# Mutating a nanobody against a DUF3144 domain-containing protein

The target was a DUF3144 domain-containing protein from the Telluria group.

Target sequence: MSTPPTTDEQFWQLIDTFINTANEKAQTMDRNVIGPALLFAATRFNAYMLAMATGNVEDFGKQKEAAMKYYLEQHEKMLRDNFTDFESNFEKYRAS

Starting nanobody (both chains numbered sequentially): QVQLVESGGGPVEAGGSLRLSCAASGRTSDIDALAWFRQAPGKEREFLSVLRFFAGTTSIADSVKGRFTMSRDPAKITVYLQMNGLKPEDTAVYYCAASLSFLSRRPPDESRYDDWGQGTQVTVSS

This is the structural model for those sequences.
Amino acid sequence: MSTPPTTDEQFWQLIDTFINTANEKAQTMDRNVIGPALLFAATRFNAYMLAMATGNVEDFGKQKEAAMKYYLEQHEKMLRDNFTDFESNFEKYRAS
Amino acid sequence: QVQLVESGGGPVEAGGSLRLSCAASGRTSDIDALAWFRQAPGKEREFLSVLRFFAGTTSIADSVKGRFTMSRDPAKITVYLQMNGLKPEDTAVYYCAASLSFLSRRPPDESRYDDWGQGTQVTVSS
Repeated sequence: MSTPPTTDEQFWQLIDTFINTANEKAQTMDRNVIGPALLFAATRFNAYMLAMATGNVEDFGKQKEAAMKYYLEQHEKMLRDNFTDFESNFEKYRAS
Repeated sequence: QVQLVESGGGPVEAGGSLRLSCAASGRTSDIDALAWFRQAPGKEREFLSVLRFFAGTTSIADSVKGRFTMSRDPAKITVYLQMNGLKPEDTAVYYCAASLSFLSRRPPDESRYDDWGQGTQVTVSS
């Protein structure tokens, strides 16, 4: 089943939904748990997506290392962007 | 570094259609996003559309929404700009640009793009 084209606006709205959920959970549990939980959930979904894309365990195994490298590269890019943004807006983001 | 080559431009009558292509070569695995811009004589470069490869999402400028559509070749780092209902105002050099870093949420700024093609001319006659 193909996914309909998603706009960049919808992508950012989805990101905001996840961040809002994390903030809500932080009101009732240790904030230091939230980051690790989000990271594990993201990586589990990455594995699910590769499983859906390959259709069998042999192809999954053949593509696993390239897929892991790709996801790590994307994660690094997103970390750099967010750390740069926080560095540029440090006072604003600490006050909120 | 990536090299970008635009093609598919040319003369077209008002109301007509063109499909532009942007083919990437070089370190294409470094590409985070490909975008289309245009520049009419004496005007500033105008953002038209962008596609993020990781998320697979697109954005299109309000000025061309409904007439222009961006897409990609699923097998390679090539993007297309389908232009319908062309007007004389669309006459410009159309550029493909690549971002090698994560493209932020902020409005597309041409300074965010690391590599640019040489452009392809689109001329719309009335």

All structures and effects on binding described here were computed, not measured.

Trial 1. Mutating the nanobody's arginine 52 to tyrosine and phenylalanine 53 to asparagine, both in CDR2, gave a much lower predicted affinity than the starting design had. Arg52 had formed a salt bridge with target Asp8 and lain against Phe11 and Trp12, while Phe53 only grazed target Tyr70. The variant could not be placed reliably on the target. Tyrosine cannot supply arginine's positive charge, a plausible cause, although the mutations were not separated. The starting sequence remained the working design.

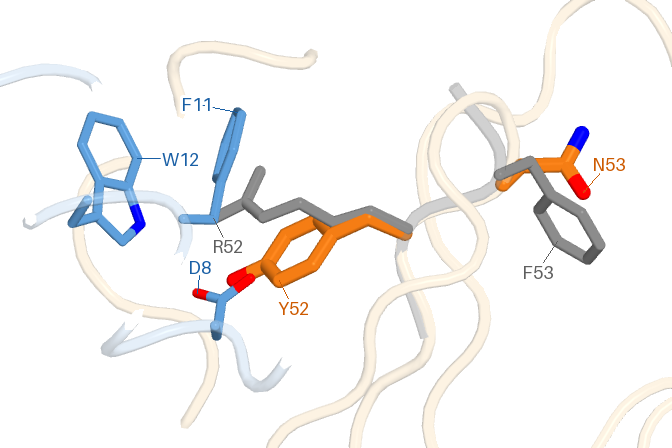
Arginine 52 to tyrosine and phenylalanine 53 to asparagine, laid onto the earlier pose, with old side chains gray, new ones orange and target Asp8, Phe11 and Trp12 blue. Here and below, any dashes link polar atoms that lie close in one sampled model; some don't hold up in repeat predictions, and the text doesn't count them.

Trial 2. Alanine 55 to serine in CDR2, with arginine 112 to lysine in CDR3, scored about level with the working design. Serine, only a hydroxyl larger than alanine, still rested against target Phe11, and neither residue at 112 made steady contact. Nanobody Thr57 gained contact with target Asp8, while nanobody Arg105 lost a hydrogen bond to the backbone of target Trp12. Neither mutation was kept.

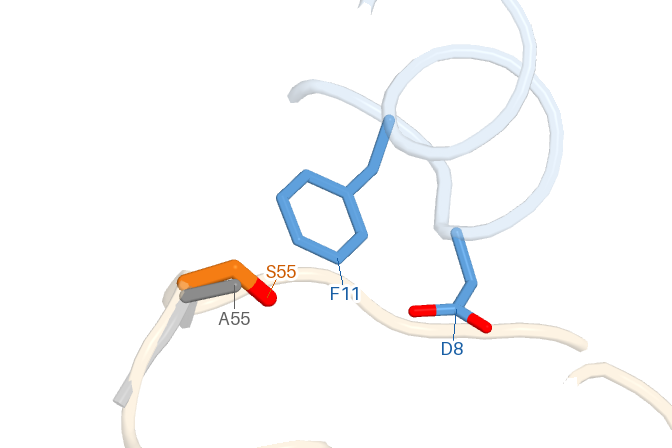
Alanine 55 to serine, with target Asp8 and Phe11.

Trial 3. Phenylalanine 102 to serine, together with arginine 112 to lysine, both in CDR3, was predicted to bind better. Phe102 had lain against target Trp12, Lys77, Met78 and Asp81. Ser102 instead hydrogen-bonded to Asp81 through both backbone and side chain, and its neighbor Leu103 gained contact with target Asp81 and Asn82. Nanobody Ser59 gained a hydrogen bond to the backbone of target Asp8, while Thr57 and Arg105 lost theirs to target Asp8 and Trp12. A hydroxyl probably suits the Asp81 carboxylate better than an aromatic ring does, but Ser102 was not tested apart from Lys112, which made no steady contact. Both entered the working design.

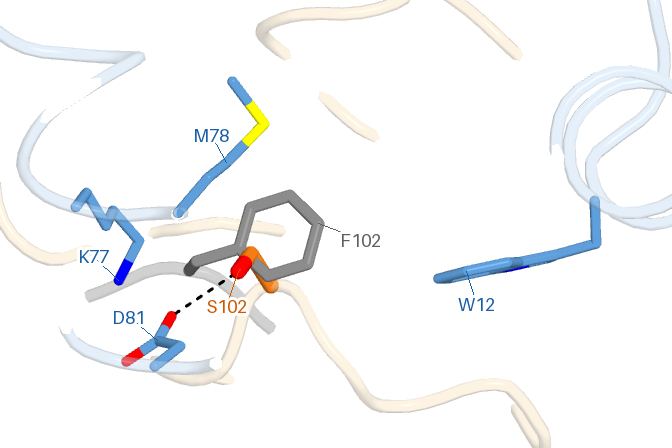
Phenylalanine 102 to serine, with target Trp12, Lys77, Met78 and Asp81.

Trial 4. With serine 101 to leucine and leucine 103 to phenylalanine, the design was far inferior by the score. In CDR3, Ser101 had only brushed target Lys77 and Asp81, whereas Leu103 lay along a helix at Asp81, Asn82 and Asp85. No dependable binding arrangement emerged. Both mutations added bulk beside Ser102, and either might have crowded the loop, so both were discarded.

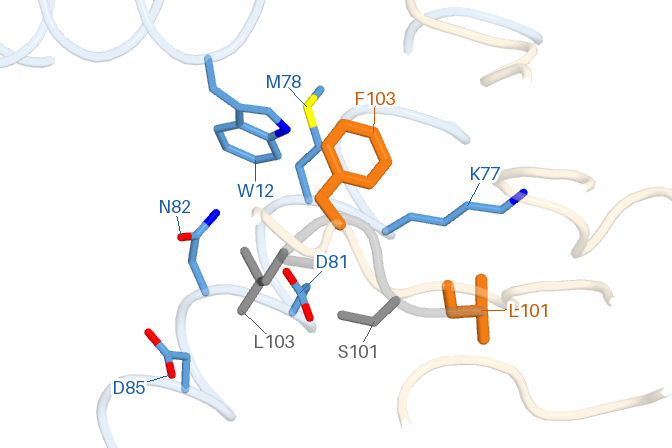
Leucine 103 to phenylalanine and serine 101 to leucine, with target Trp12, Lys77, Met78, Asp81, Asn82 and Asp85.

Trial 5. Leucine 100 to tyrosine, alone in CDR3, scored below the working design and was dropped. Both residues hydrogen-bonded to target Lys77 through the backbone, which any amino acid can offer, and nanobody Thr57 regained its bond to target Asp8. The contacts did not explain the decline.

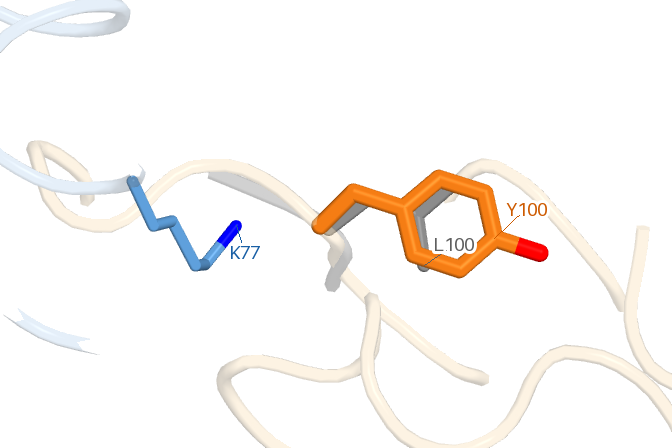
Leucine 100 to tyrosine, with target Lys77.

Trial 6. Aspartate 30 to glutamate in CDR1 and serine 101 to isoleucine in CDR3 lowered the predicted affinity sharply. Asp30 had made a backbone hydrogen bond to target Lys77, close to where Ser101 skimmed Lys77 and Asp81. The variant's position on the target was uncertain, and it was set aside. Glutamate preserved the charge, so the branched isoleucine was the likelier suspect.

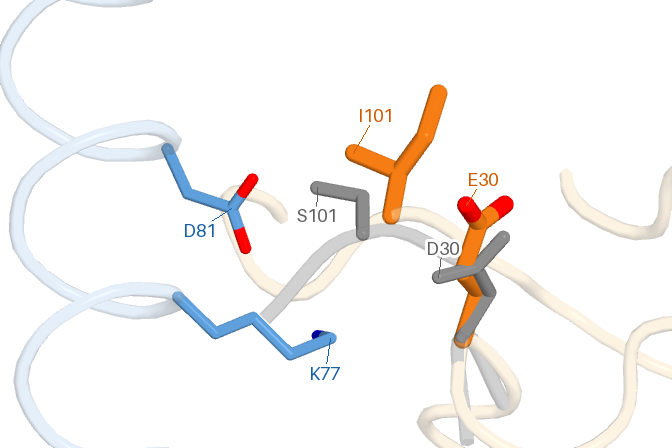
Aspartate 30 to glutamate and serine 101 to isoleucine, with target Lys77 and Asp81.

Trial 7. Aspartate 30 to glutamate, now with serine 104 to glycine in CDR3, was predicted to bind worse. Glu30 kept the backbone bond to target Lys77, and Gly104, like serine, stayed at the fringe of target Trp12. Despite small gains elsewhere, nanobody Arg52 lost contact with target Phe11 and Trp12, and Thr58 lost a backbone bond to target Thr6. Glycine may have loosened the loop, though either mutation could have been responsible, and neither was retained. That Glu30 allowed a defined complex here added to the suspicion of Ile101 in trial 6.

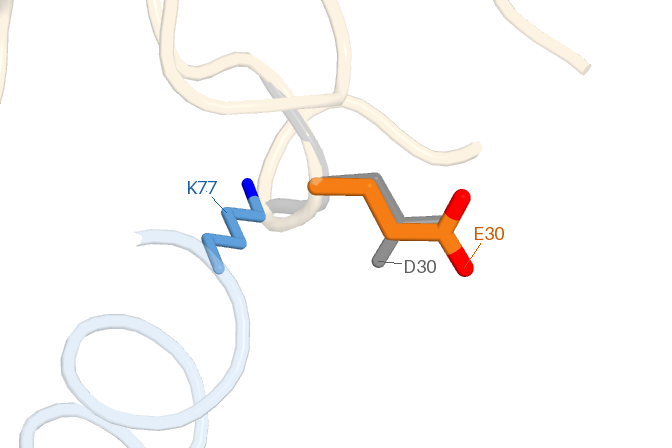
Aspartate 30 to glutamate near target Lys77, with the old nanobody laid onto the new pose.

Trial 8. The CDR3 pair serine 102 to lysine and arginine 105 to leucine scored far below the working design. Ser102 had been hydrogen-bonded to target Asp81, and Arg105 had lain against target Trp12 while forming a salt bridge with Asp16. No reliable complex was predicted. Leucine cannot form that bridge, and lysine was perhaps too long to stand in for serine. The pair was rejected.

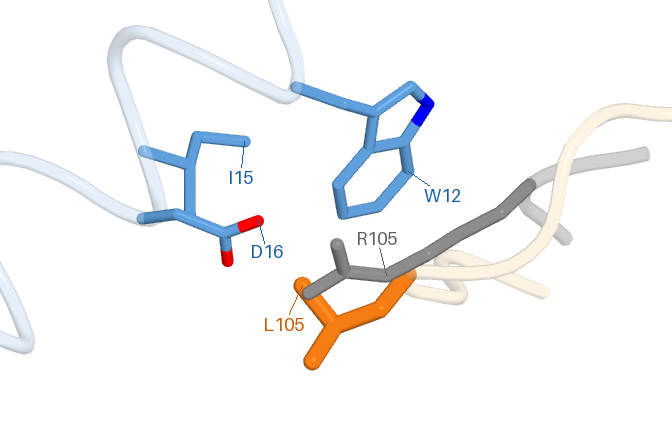
Arginine 105 to leucine, laid onto the earlier pose, with target Trp12, Ile15 and Asp16.

Trial 9. Threonine 58 to isoleucine in CDR2, combined with leucine 103 to histidine in CDR3, was inferior by the score. Thr58 had made backbone-to-backbone hydrogen bonds with target Thr6 and Asp8; Ile58 kept the Thr6 bond and touched Pro5, but lost the Asp8 bond. His103 retained only target Asp85 from leucine's patch, and nanobody Arg52 lost contact with target Trp12. Losses in either loop could have accounted for the result, and the working design stood.

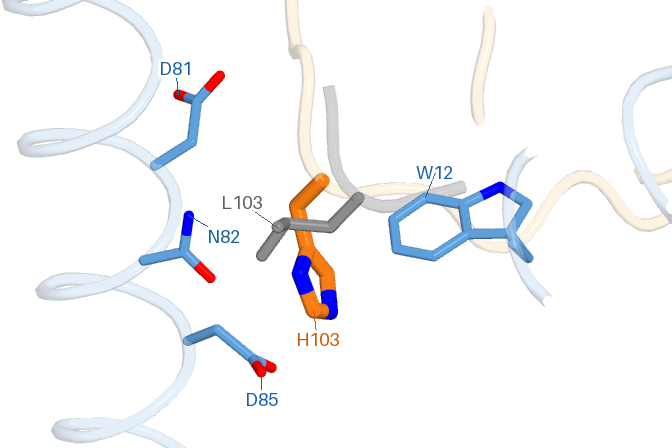
Leucine 103 to histidine, with target Trp12, Asp81, Asn82 and Asp85.

Trial 10. Predicted affinity was much lower after mutating phenylalanine 54 to tryptophan and serine 101 to proline. Phe54, in CDR2, had sat against target Tyr70, Tyr71, Gln74 and Met78, a largely aromatic and nonpolar helical surface. The variant had no well-defined placement and was discarded. Tryptophan may have been too large for this site, or proline may have distorted CDR3.

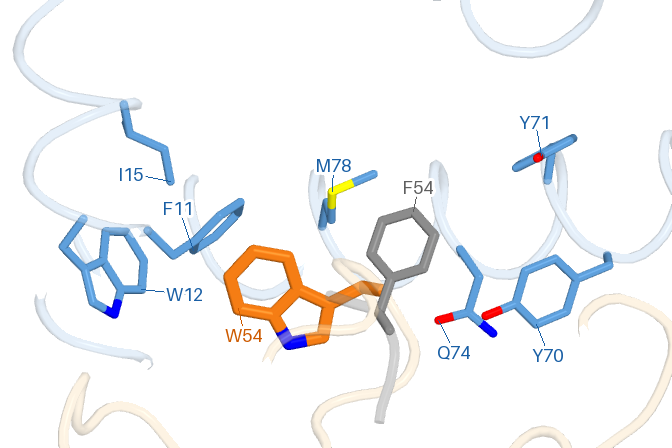
Phenylalanine 54 to tryptophan, with target Phe11, Trp12, Ile15, Tyr70, Tyr71, Gln74 and Met78.

Trial 11. Phenylalanine 54 to serine and alanine 55 to valine produced a design predicted to bind much worse. Serine removed the ring that had met target Tyr70, Tyr71, Gln74 and Met78, and valine added branching where alanine had touched target Phe11. Again no trustworthy complex formed, and neither mutation was kept. Together with trial 10, this suggested that phenylalanine's size suited the site, though both tests included a second mutation.

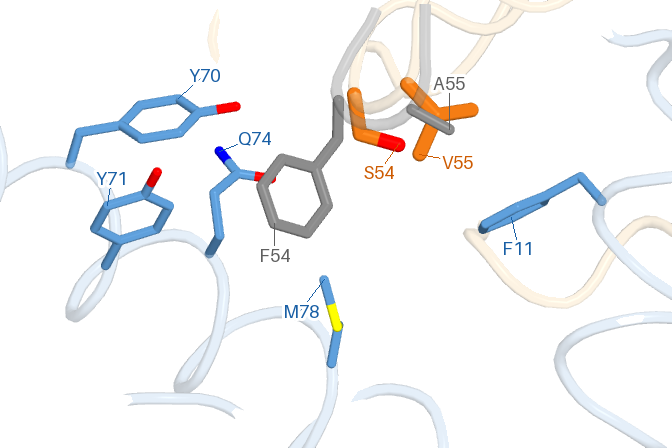
Phenylalanine 54 to serine and alanine 55 to valine, with target Phe11, Tyr70, Tyr71, Gln74 and Met78.

Trial 12. Arginine 52 to serine, with serine 101 to lysine, scored far below the working design and was dropped. Ser52 had neither the charge to pair with target Asp8 nor arginine's length to cover Phe11 and Trp12. Lys101 placed a long, positive side chain where serine had been near target Lys77, itself positive. Either could explain why the prediction found no convincing arrangement.

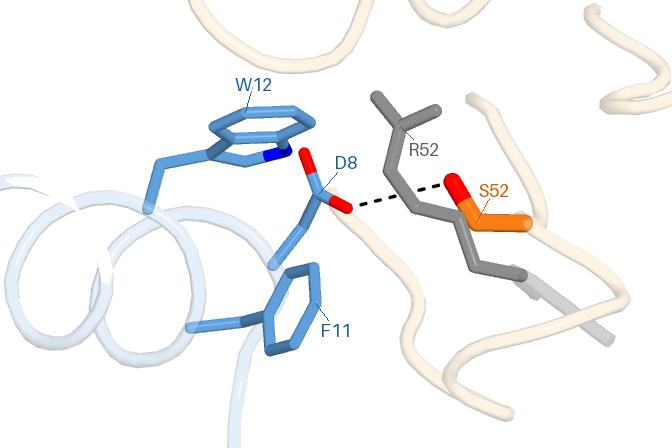
Arginine 52 to serine, with target Asp8, Phe11 and Trp12.

Trial 13. On its own, threonine 58 to glycine gave a lower predicted affinity. Gly58 kept the backbone bond to target Thr6 but lost that to Asp8, just as Ile58 had, even though nanobody Thr57 regained its own bond to Asp8. Threonine, which was retained, probably helped hold the CDR2 backbone in position for this pairing.

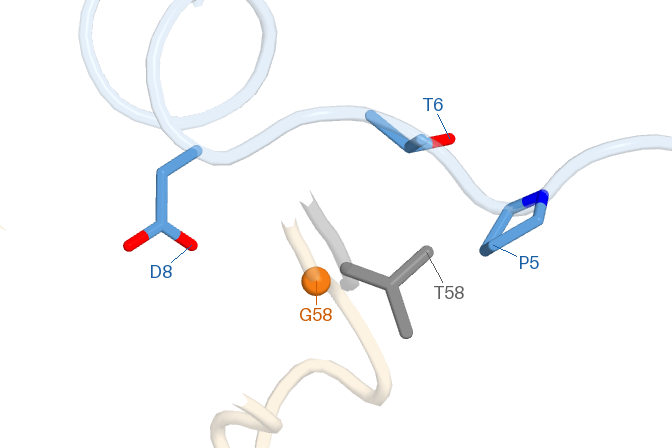
Threonine 58 to glycine, with target Pro5, Thr6 and Asp8.

Trial 14. Mutating threonine 57 to asparagine and leucine 103 to threonine left the design inferior by the score. In CDR2, Thr57 had touched target Phe11 and the loop residues Thr6 and Thr7; Asn57 gave up Thr7 and hydrogen-bonded to Asp8. Thr103 reached the same target residues as leucine, Asp81, Asn82 and Asp85, but offered less nonpolar surface. Poorer packing at either position may have outweighed the new bond, and neither mutation was kept.

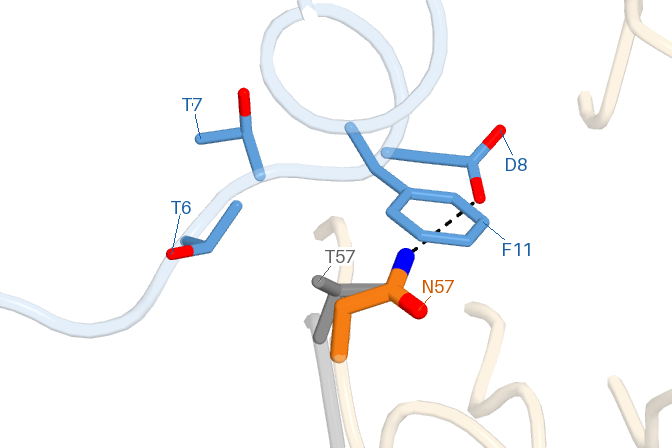
Threonine 57 to asparagine, with target Thr6, Thr7, Asp8 and Phe11.

Trial 15. Alanine 55 to serine, this time with arginine 106 to aspartate in CDR3, scored above the working design. Ser55 stayed against target Phe11, and neither residue at 106 made steady contact. Nanobody Thr57 regained its hydrogen bond to target Asp8, while Thr58 lost its backbone bond to target Thr6. These shifts hardly explained the gain, since both had also occurred in trial 7. Ser55 had brought no evident benefit in trial 2, so the charge reversal might have acted indirectly, but it was not isolated. Both mutations were carried forward.

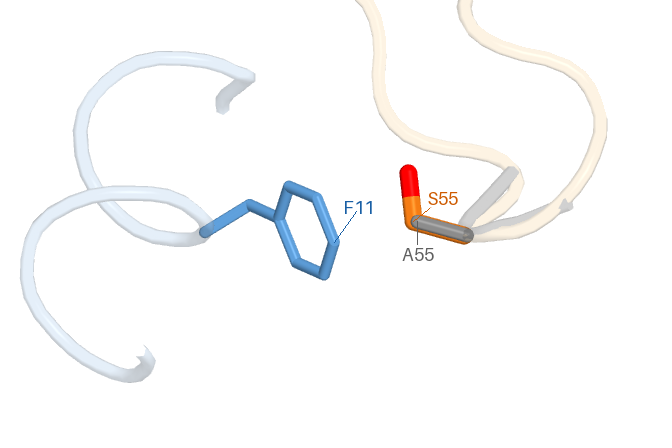
Alanine 55 to serine, with target Phe11.

Trial 16. Serine 101 to isoleucine plus arginine 105 to isoleucine was predicted to bind far worse. The first enlarged the residue beside target Lys77 and Asp81, and the second removed the charge that had paired with target Asp16 next to Trp12. The variant lacked a reliable placement and was rejected. Every replacement at either position had ended this way, though always alongside another mutation.

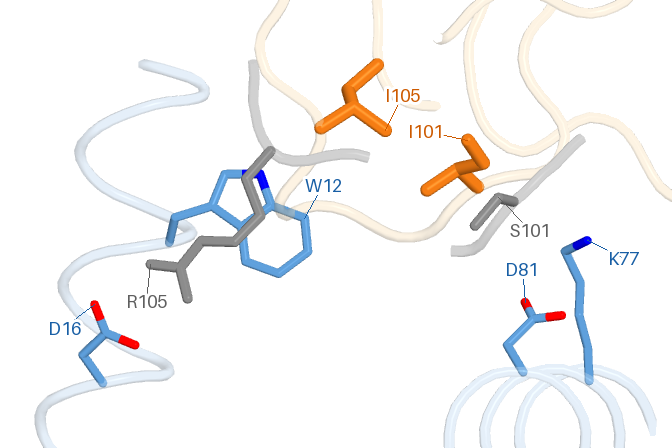
Arginine 105 to isoleucine and serine 101 to isoleucine, laid onto the earlier pose, with target Trp12, Asp16, Lys77 and Asp81.

Trial 17. The single mutation serine 102 to arginine was far inferior by the score. Serine had hydrogen-bonded to target Asp81, and although arginine might seem a natural partner for aspartate, no dependable complex was predicted. Bulk alone was an unlikely explanation, because phenylalanine had been accommodated here. As with lysine in trial 8, a long, positive side chain may have been repelled by nearby target Lys77. Ser102 stayed.

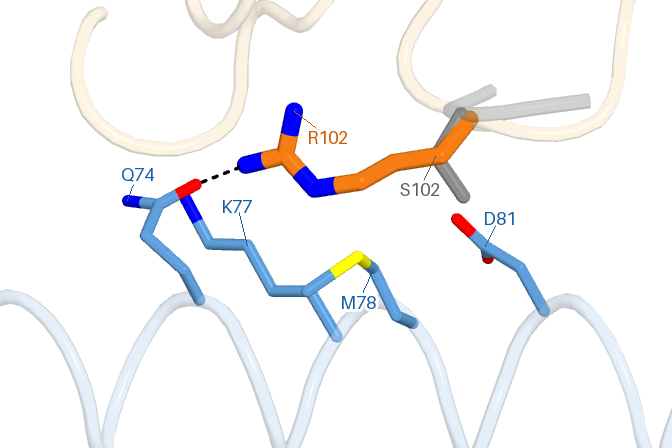
Serine 102 to arginine, with target Gln74, Lys77, Met78 and Asp81.

Trial 18. Predicted affinity was higher with serine 104 to asparagine, which joined the working design. Like serine, Asn104 made only glancing contact with target Trp12, so the interface did not account for the improvement. Asparagine may have favored a suitable CDR3 conformation, an idea compatible with the decline when flexible glycine was tried in trial 7.

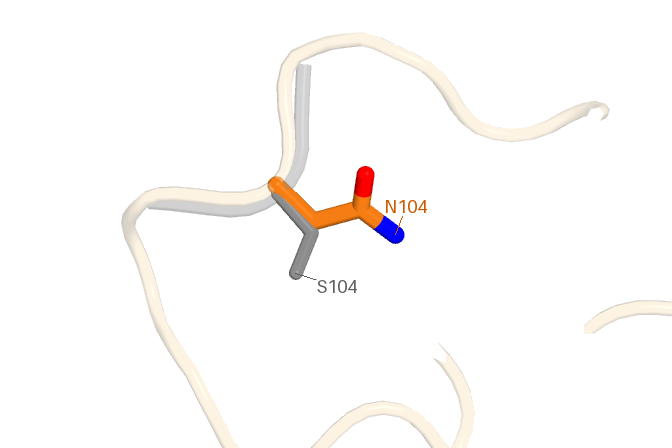
Serine 104 to asparagine, with no target residue close enough to be drawn.

Trial 19. Leucine 100 to tyrosine and leucine 103 to threonine together scored below the working design. Tyr100 kept the backbone bond to target Lys77, and Thr103 still met target Asp81, Asn82 and Asp85. The losses lay elsewhere: nanobody Asp32 left target Lys77, Phe54 left target Tyr71, and Ser59 lost its bond to the backbone of target Asp8. The CDR3 mutations may have shifted how the whole nanobody sat, and both were discarded.

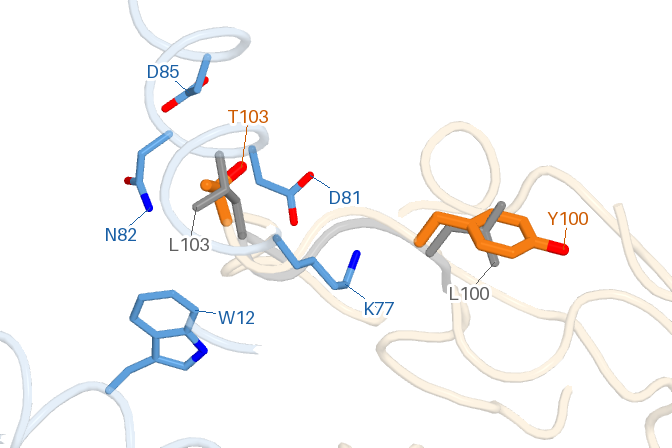
Leucine 103 to threonine and leucine 100 to tyrosine, with target Trp12, Lys77, Asp81, Asn82 and Asp85.

The best design was that of trial 18, which had a confidently modelled interface and was predicted to bind far better than the starting nanobody. It carried alanine 55 to serine, phenylalanine 102 to serine, serine 104 to asparagine, arginine 106 to aspartate and arginine 112 to lysine.

Final sequence: QVQLVESGGGPVEAGGSLRLSCAASGRTSDIDALAWFRQAPGKEREFLSVLRFFSGTTSIADSVKGRFTMSRDPAKITVYLQMNGLKPEDTAVYYCAASLSSLNRDPPDESKYDDWGQGTQVTVSS

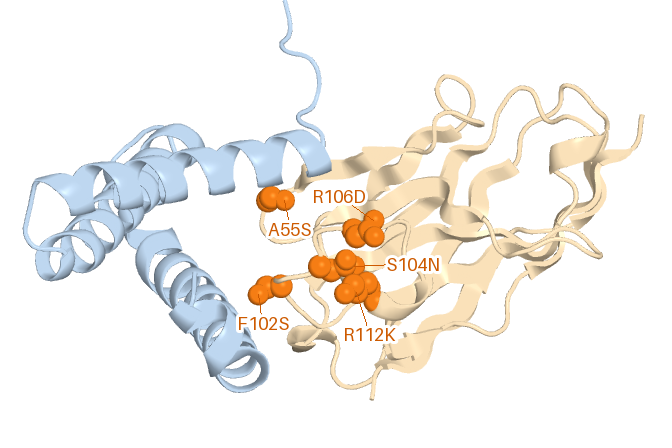
The final complex, with the target pale blue, the nanobody pale orange and side chains that differ from the start as orange spheres.

In CDR2, the predictions favored Arg52 to pair with target Asp8 and cover Phe11 and Trp12, and the ring of Phe54 against target Tyr70, Tyr71, Gln74 and Met78. They also favored a small residue at 55 beside target Phe11, threonines at 57 and 58 along target Thr6 to Asp8, and Ser59 hydrogen-bonding to target Asp8 and Glu9. Target Lys77 was held by the backbones of nanobody Asp30 and Leu100 and by contact with Asp32.

In CDR3, the predictions favored the small hydroxyl side chain of Ser102 at target Asp81, an aliphatic Leu103 along target Asp81, Asn82 and Asp85, Asn104 at the edge of the interface, and a positive Arg105 across target Trp12 to Asp16. They disfavored tyrosine at 100, glycine at 58 and long, positive side chains at 102. On the less certain evidence of paired mutations, they also argued against removing the charge at 52 or 105, resizing Phe54, or replacing Ser101 with anything larger or more rigid.